User: The target is a DUF6881 domain-containing protein from Flavobacterium columnare: MRYYKIEWIHNNNEEYPYLYILEIDSLQDETKKMEFYRDGRVYYATENIENGTFLSPIKFNDINDYNNSDDGEILKGIEITEENFNKQWLKGLACL

The starting binder is a nanobody: EVQLVESGGGLVQAGGSLRLSCVASGINSNFIPAAWYRQPPGNERDWVATIYMIVKYYADSVKGRFTVSRDNAKNTLYLQMNSLEPEDTATYYCWDYQSKIWGQGTLVTVSS

The two are predicted to dock like this:
Amino acid sequence: MRYYKIEWIHNNNEEYPYLYILEIDSLQDETKKMEFYRDGRVYYATENIENGTFLSPIKFNDINDYNNSDDGEILKGIEITEENFNKQWLKGLACL
Amino acid sequence: EVQLVESGGGLVQAGGSLRLSCVASGINSNFIPAAWYRQPPGNERDWVATIYMIVKYYADSVKGRFTVSRDNAKNTLYLQMNSLEPEDTATYYCWDYQSKIWGQGTLVTVSS
Repeated sequence: MRYYKIEWIHNNNEEYPYLYILEIDSLQDETKKMEFYRDGRVYYATENIENGTFLSPIKFNDINDYNNSDDGEILKGIEITEENFNKQWLKGLACL
Repeated sequence: EVQLVESGGGLVQAGGSLRLSCVASGINSNFIPAAWYRQPPGNERDWVATIYMIVKYYADSVKGRFTVSRDNAKNTLYLQMNSLEPEDTATYYCWDYQSKIWGQGTLVTVSS
């Protein structure tokens, strides 16, 4: 499993997340996703649970795809450790 | 309930350009992710382009000619089609992965 944090800088306030955390398997599939919104909402999905969001069918090719800018929006993606992912995930669940 | 309405199709000469739009009506669709597909006459529906956040993916046959984009304020998905070829003739559909619905389609005919 590999773990990622993706910041999305945009001006669409509450409609779109500002932060994602992802767990990605060896087949490049999302297996866990958590979305963080500026108004404090947190949505998450696992292989067995869809709570406000869903696992994307889009293959995760490379973190470099998530270091990008377009039309005034920016993605800043980094790989994180499992430990950091789990801490962020538990913090997100506590916001429910 | 979400409805998707494609528009912008029509008859165009080879080498021309068209811009397709897909408008979502309903509060549950945000086009993250979303895609364009096309169905040539008498054929299966083929993937054209996908947008996830701001990351864009294209079928090899349209890469460099087509651009997918999303106007989040208008809740509208776009497909800019340049350097059109007769092989691009198809009914074009938008697909919203969240709502799992198709639009009605917009016909693009490219004459040689």

Where does it sit?

Advisor: On a largely hydrophobic surface edged with acidic residues. With each chain numbered sequentially, not by an antibody scheme, CDR2 sets M53 and I54 against a patch that includes target W8 and L75, while its K56 pairs with target D70. CDR1 meets target Y16, and both CDR1 and CDR3 reach target F54 and I58. All structures and outcomes here are computed predictions, not measurements.

User: Give a verdict on I54M+Q98F: tighter, looser, or the same binding?

Advisor: Much looser than the start, as predicted. Binder M54 keeps the isoleucine's neighbors, and F98 adds target G52 and T53 to its contact with F54. Binder P33 loses target I58, but the contacts hardly explain so large a drop.

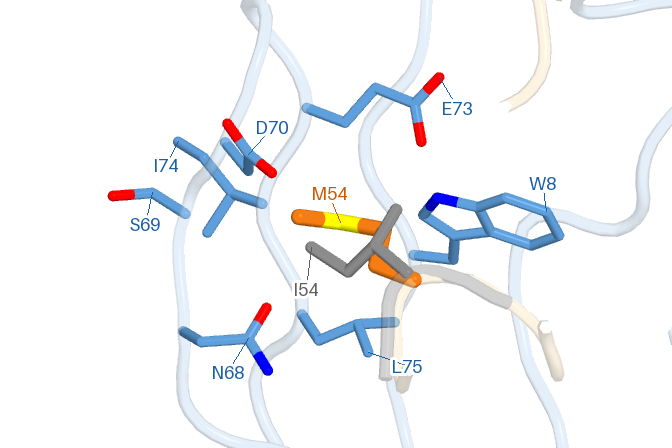
Binder I54M beside target W8, I74 and L75, with the old side chain gray, the new one orange and target residues blue. Dashes in these pictures mark polar contacts in a single prediction; the discussion ignores those that don't recur across predictions.

User: With N30S+I54L+Y97W, is binding tightened or loosened?

Advisor: Loosened, by the look of the prediction. Binder L54 loses target W8, N68 and S69, W97 loses target I58, and S30 keeps only the backbone hydrogen bond to target Y16. Each position gives up packing, so none can be singled out.

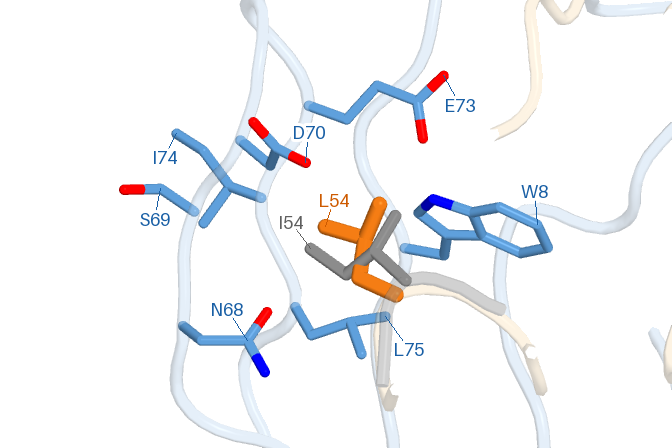
Binder I54L with target W8, N68, S69 and L75.

User: How does the I32A variant stack up against the running best?

Advisor: Behind it in predicted binding. In CDR1, I32 spans target W8 and Y16, whereas alanine reaches only W8. Salt bridges appear elsewhere, but they apparently cannot make up for a side chain long enough to cover both rings.

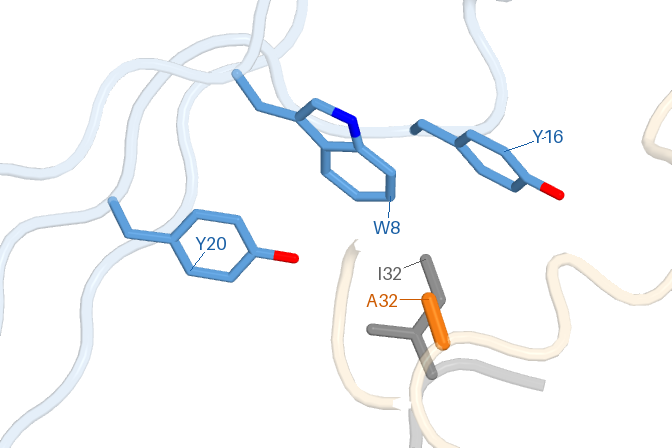
Binder I32A with target W8, Y16 and Y20.

User: Give me a call on I54V: keep, cut, or indifferent?

Advisor: Cut; predicted binding worsens sharply. Binder I54 nestles among target W8, N68 to D70 and E73 to L75. Valine is one carbon smaller and may fill that space poorly, but the variant has no reliable modelled placement to check this against.

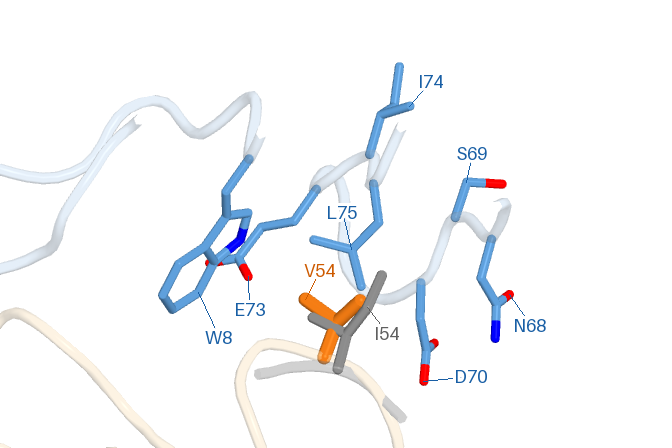
Binder I54V with target W8, D70, E73 and L75.

User: Can you tell me whether N30D+K56R improves or worsens binding?

Advisor: It is predicted to worsen it. Binder R56 preserves the salt bridge to target D70, but D30 loses the backbone hydrogen bond to target Y16, and binder I54 slips off target D70 and I74. Either substitution could be responsible.

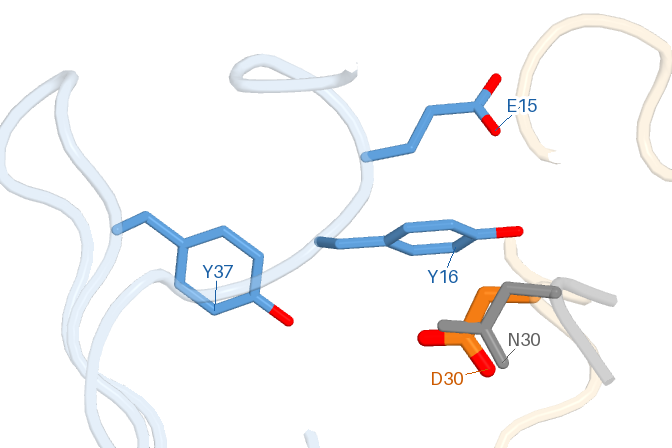
Binder N30D with target E15, Y16 and Y37.

User: What is the expected affinity change for I32L+V55N?

Advisor: A decrease is expected. Binder L32 still touches target W8 and Y16. In CDR2, N55 trades valine's packing against target D65 and Y66 for hydrogen bonds to N68 and the D65 backbone. These may not repay the lost nonpolar contact, though the leucine could also contribute.

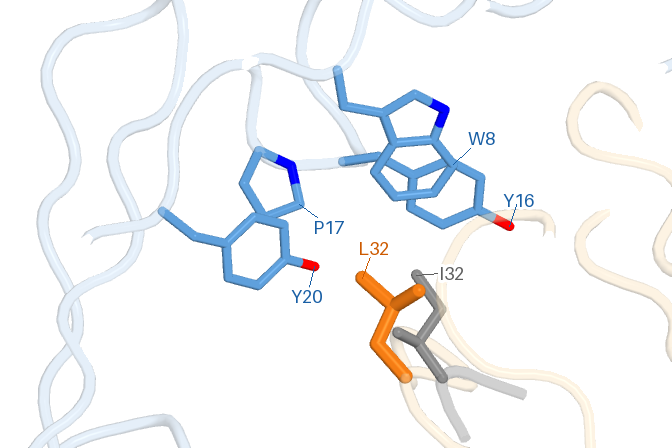
Binder I32L with target W8, Y16, P17 and Y20.

User: Your verdict on T50S+Y97D: tighter, looser, or the same?

Advisor: About the same in the prediction, so the start remains the running best. Binder S50 now only grazes target I58, and D97 lets go of it while keeping target F54 and P57. Binder N30 loses target Y16, but framework R70 gains a hydrogen bond there, perhaps compensating.

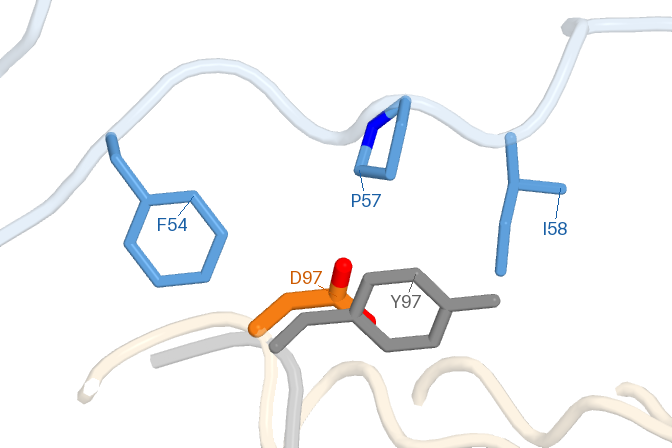
Binder Y97D with target F54, P57 and I58.

User: Does N30G+Y97H tighten or loosen binding?

Advisor: Loosens it, as modelled. Without a side chain, binder G30 scarcely meets target Y16, and H97 keeps target F54 but loses P57 and I58. Thinner packing in both CDR1 and CDR3 is a plausible cause.

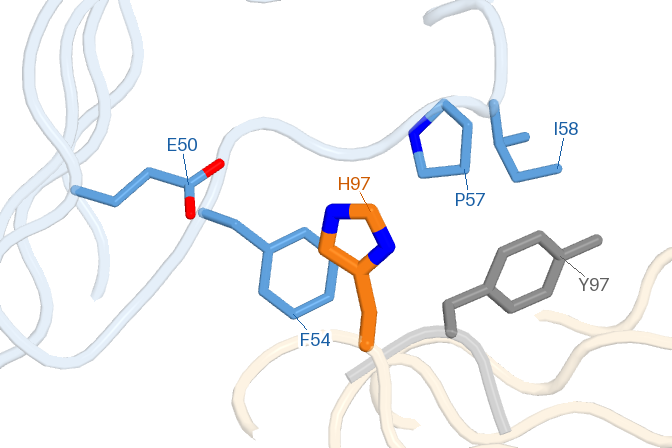
Binder Y97H with target E50, F54, P57 and I58.

User: How does I32M+T50L+Y52H compare with the running best?

Advisor: Far behind it in computed binding. Binder Y52 hydrogen-bonds to target E30 and K33 and leans on S56 and Y66, whereas the shorter histidine makes only glancing contact. Binder M32 adds target P17 and L50 keeps target I58, but binder I54 loses target W8 and I74. The CDR2 losses may matter most, though no substitution is isolated.

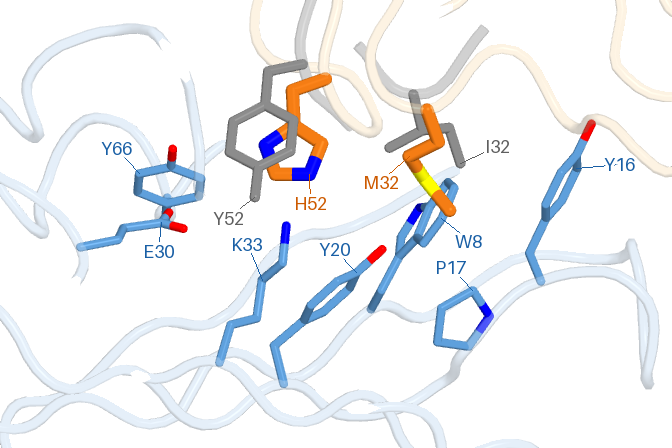
Binder I32M+Y52H with target W8, Y16, E30, K33 and Y66.

User: Keep, cut, or indifferent on Y97H alone?

Advisor: Cut; predicted binding worsens. The smaller ring holds target F54 and P57 but misses I58, and binder I54 loses target I74. Missing I58 is probably not the whole explanation, since T50S+Y97D also misses it and comes out level.

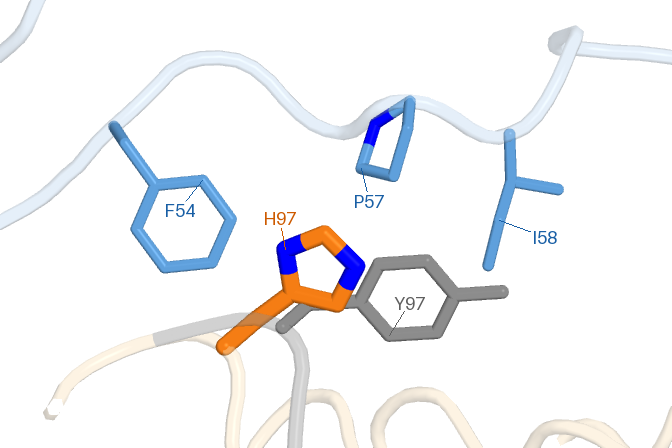
Binder Y97H with target F54, P57 and I58.

User: Does P33D improve or worsen binding?

Advisor: Improves it, according to the prediction, and P33D is carried forward. This CDR1 aspartate keeps target F54, loses I58 and sits near the like charge of E35, none of which explains a gain. Removing proline may let the loops settle differently: binder I32 gains target P17, binder Y52 gains target F54, and binder Y57 hydrogen-bonds to target Y66.

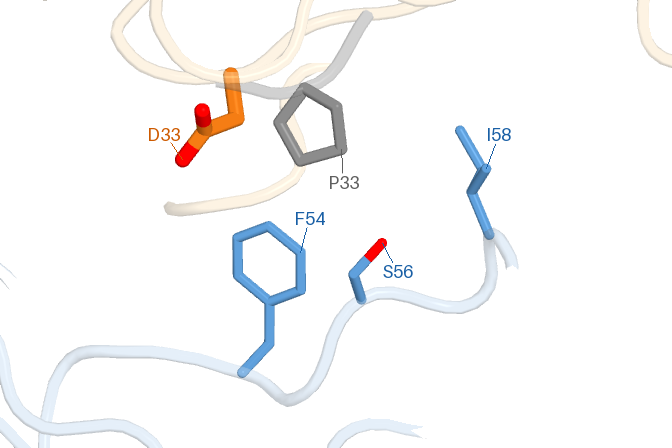
Binder P33D with target F54, S56 and I58.

User: What affinity change is expected for D33P+Y97E+K100V?

Advisor: A predicted decrease. Restoring proline recovers target I58, but those new contacts of binder I32, Y52 and Y57 disappear. In CDR3, E97 still touches target F54 and P57, while valine cannot make the salt bridge that K100 forms with target E50 in the running best. Several losses may add up.

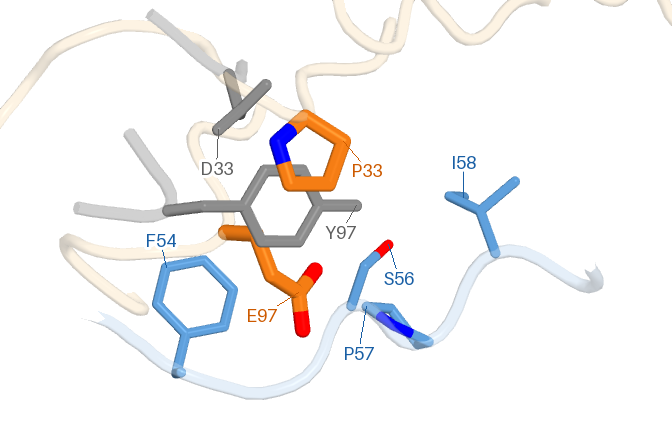
Binder D33P+Y97E with target F54, S56, P57 and I58.

User: Give a verdict on Y52E: tighter, looser, or the same?

Advisor: Looser, as computed. The tyrosine's hydrogen bonds to target E30 and K33 and its packing against F54, S56 and Y66 give way to a hydrogen bond with S56. In this design, which has aspartate at binder position 33, the ring's contacts seem hard to spare.

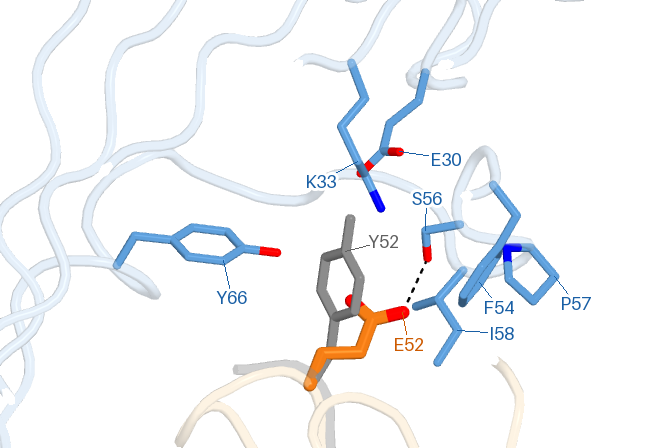
Binder Y52E with target E30, K33, F54, S56 and Y66.

User: With I32L+Y52L+Y97V, is binding tightened or loosened?

Advisor: Greatly loosened, going by the prediction. Binder L32 and V97 keep their predecessors' partners, but L52 has no hydroxyl for hydrogen bonding and touches only target I58. Binder D33 also loses target F54, and binder I54 loses target W8. Position 52 changes most visibly, though all three substitutions may contribute.

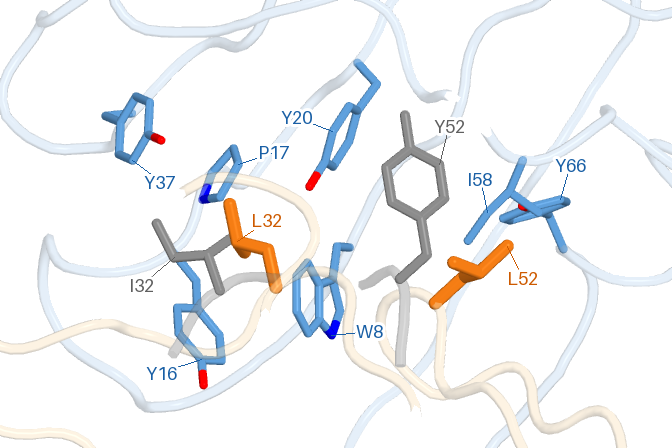
Binder I32L+Y52L with target W8, Y16, I58 and Y66.

User: How does N28G+Y97F stack up against the running best?

Advisor: Behind it on modelled binding, and the contacts don't show why. Binder F97 keeps target F54 and P57, and N28 has only a faint contact with target E15 to lose. The missing hydroxyl or a more flexible CDR1 could be the cost.

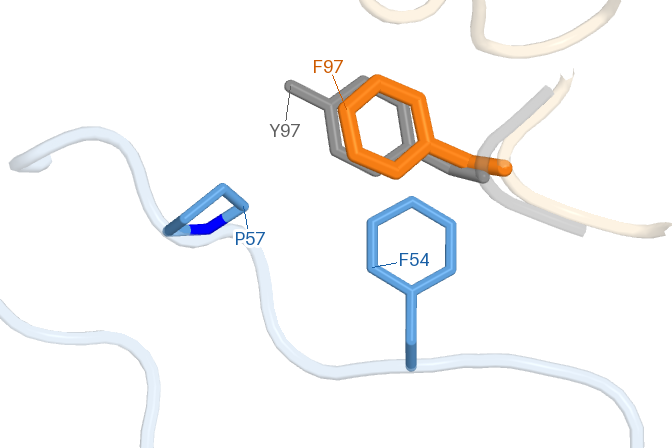
Binder Y97F with target F54 and P57.

User: Your call on Q98K+K100R: keep, cut, or indifferent?

Advisor: Keep; predicted binding improves, and both join D33 in the running best. Where binder Q98 merely brushes target G52, K98 forms a salt bridge with target E35, hydrogen-bonds to Y37 and lies against T53 and F54. Binder R100 retains the bridge to target E50. Positive charge seems to suit this acidic edge, though the credit cannot be divided.

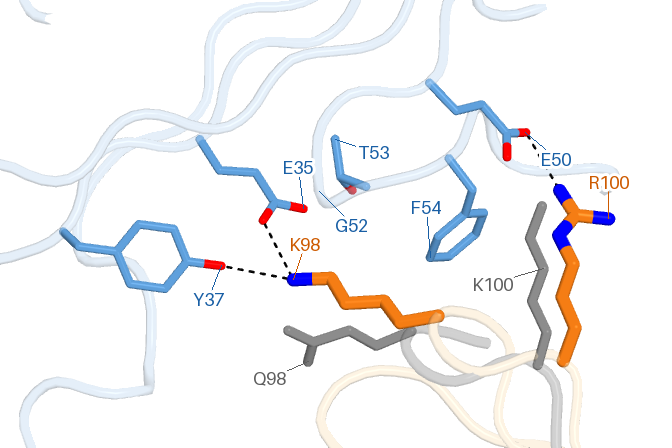
Binder Q98K+K100R with target E35, Y37, E50 and F54.

User: Can you tell me whether D33F+Y52E+S99N improves or worsens binding?

Advisor: It is predicted to improve it, and all three are carried forward. Binder F33 extends from target F54 across S56, P57 and I58, and no longer puts an acid beside target E35. Binder E52 packs against and hydrogen-bonds to target Y66, despite the nearby like charge of E30. Binder position 99 has no lasting target contact before or after. Since Y52E alone does worse, the phenylalanine may replace packing the tyrosine supplied, but no variant isolates that.

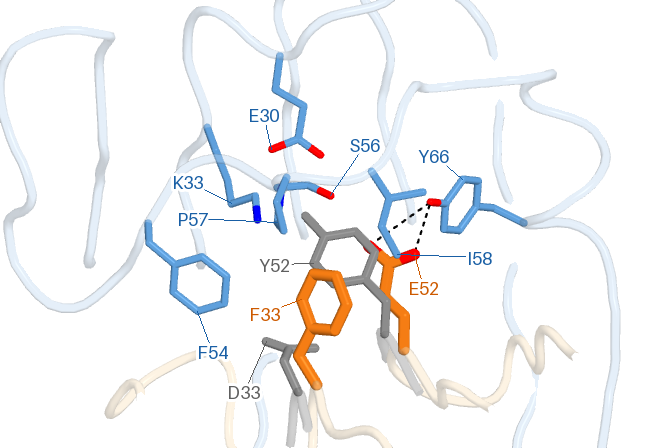
Binder D33F+Y52E with target E30, F54, S56, P57, I58 and Y66.

User: What is the expected affinity change for F33M?

Advisor: None to speak of is predicted, so F33 stays. Methionine covers target F54, P57 and I58 but not S56, while binder T50 regains target I58. A large, flexible nonpolar side chain apparently serves about as well as a ring.

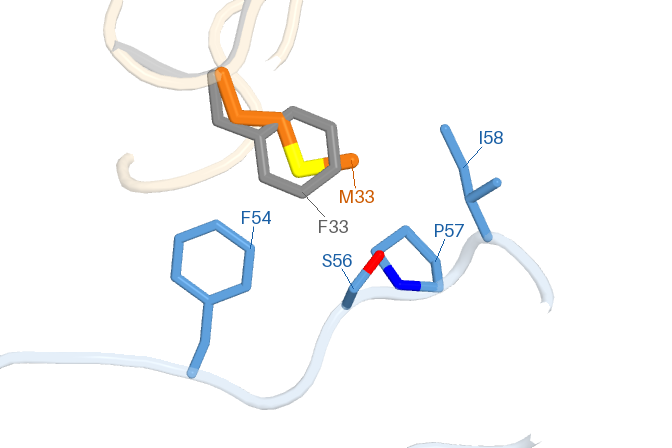
Binder F33M with target F54, S56, P57 and I58.

User: Which design is best overall?

Advisor: The one carrying P33F+Y52E+Q98K+S99N+K100R, with a confidently modelled interface and far better predicted binding than the start: EVQLVESGGGLVQAGGSLRLSCVASGINSNFIFAAWYRQPPGNERDWVATIEMIVKYYADSVKGRFTVSRDNAKNTLYLQMNSLEPEDTATYYCWDYKNRIWGQGTLVTVSS

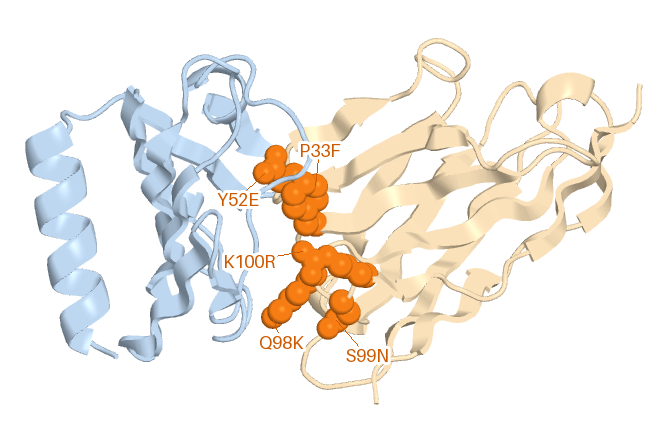
The whole final complex, with the target pale blue, the binder pale orange and side chains that differ from the start as orange spheres.

User: What does this target want from a binder?

Advisor: The predictions favor a closely fitted hydrophobic core. Binder I32 spans target W8 and Y16, binder M53 meets target W8, Y20, Y66 and L75, and binder V55 rests on target Y66. Binder position 54 appears to need isoleucine's shape: valine alone is far worse, and variants containing leucine or methionine also fall behind. At binder position 33, the best designs lay phenylalanine or methionine over target F54, P57 and I58.

Around that core, they favor positive side chains facing target acids, with binder K56 at target D70 and R100 at target E50. Binder K98 keeps its contact with target F54, though its bridge to E35 is absent from the final model. Binder N30 and framework N72 supply hydrogen bonds around target Y16, and binder Y97 covers target F54 and P57, with no tested replacement coming out ahead.

They disfavor shrinking binder I32 or I54, putting histidine at position 97, and removing Y52 without new packing nearby. That last preference depends on context: Y52E lowers predicted binding alone, yet belongs to the best design alongside F33.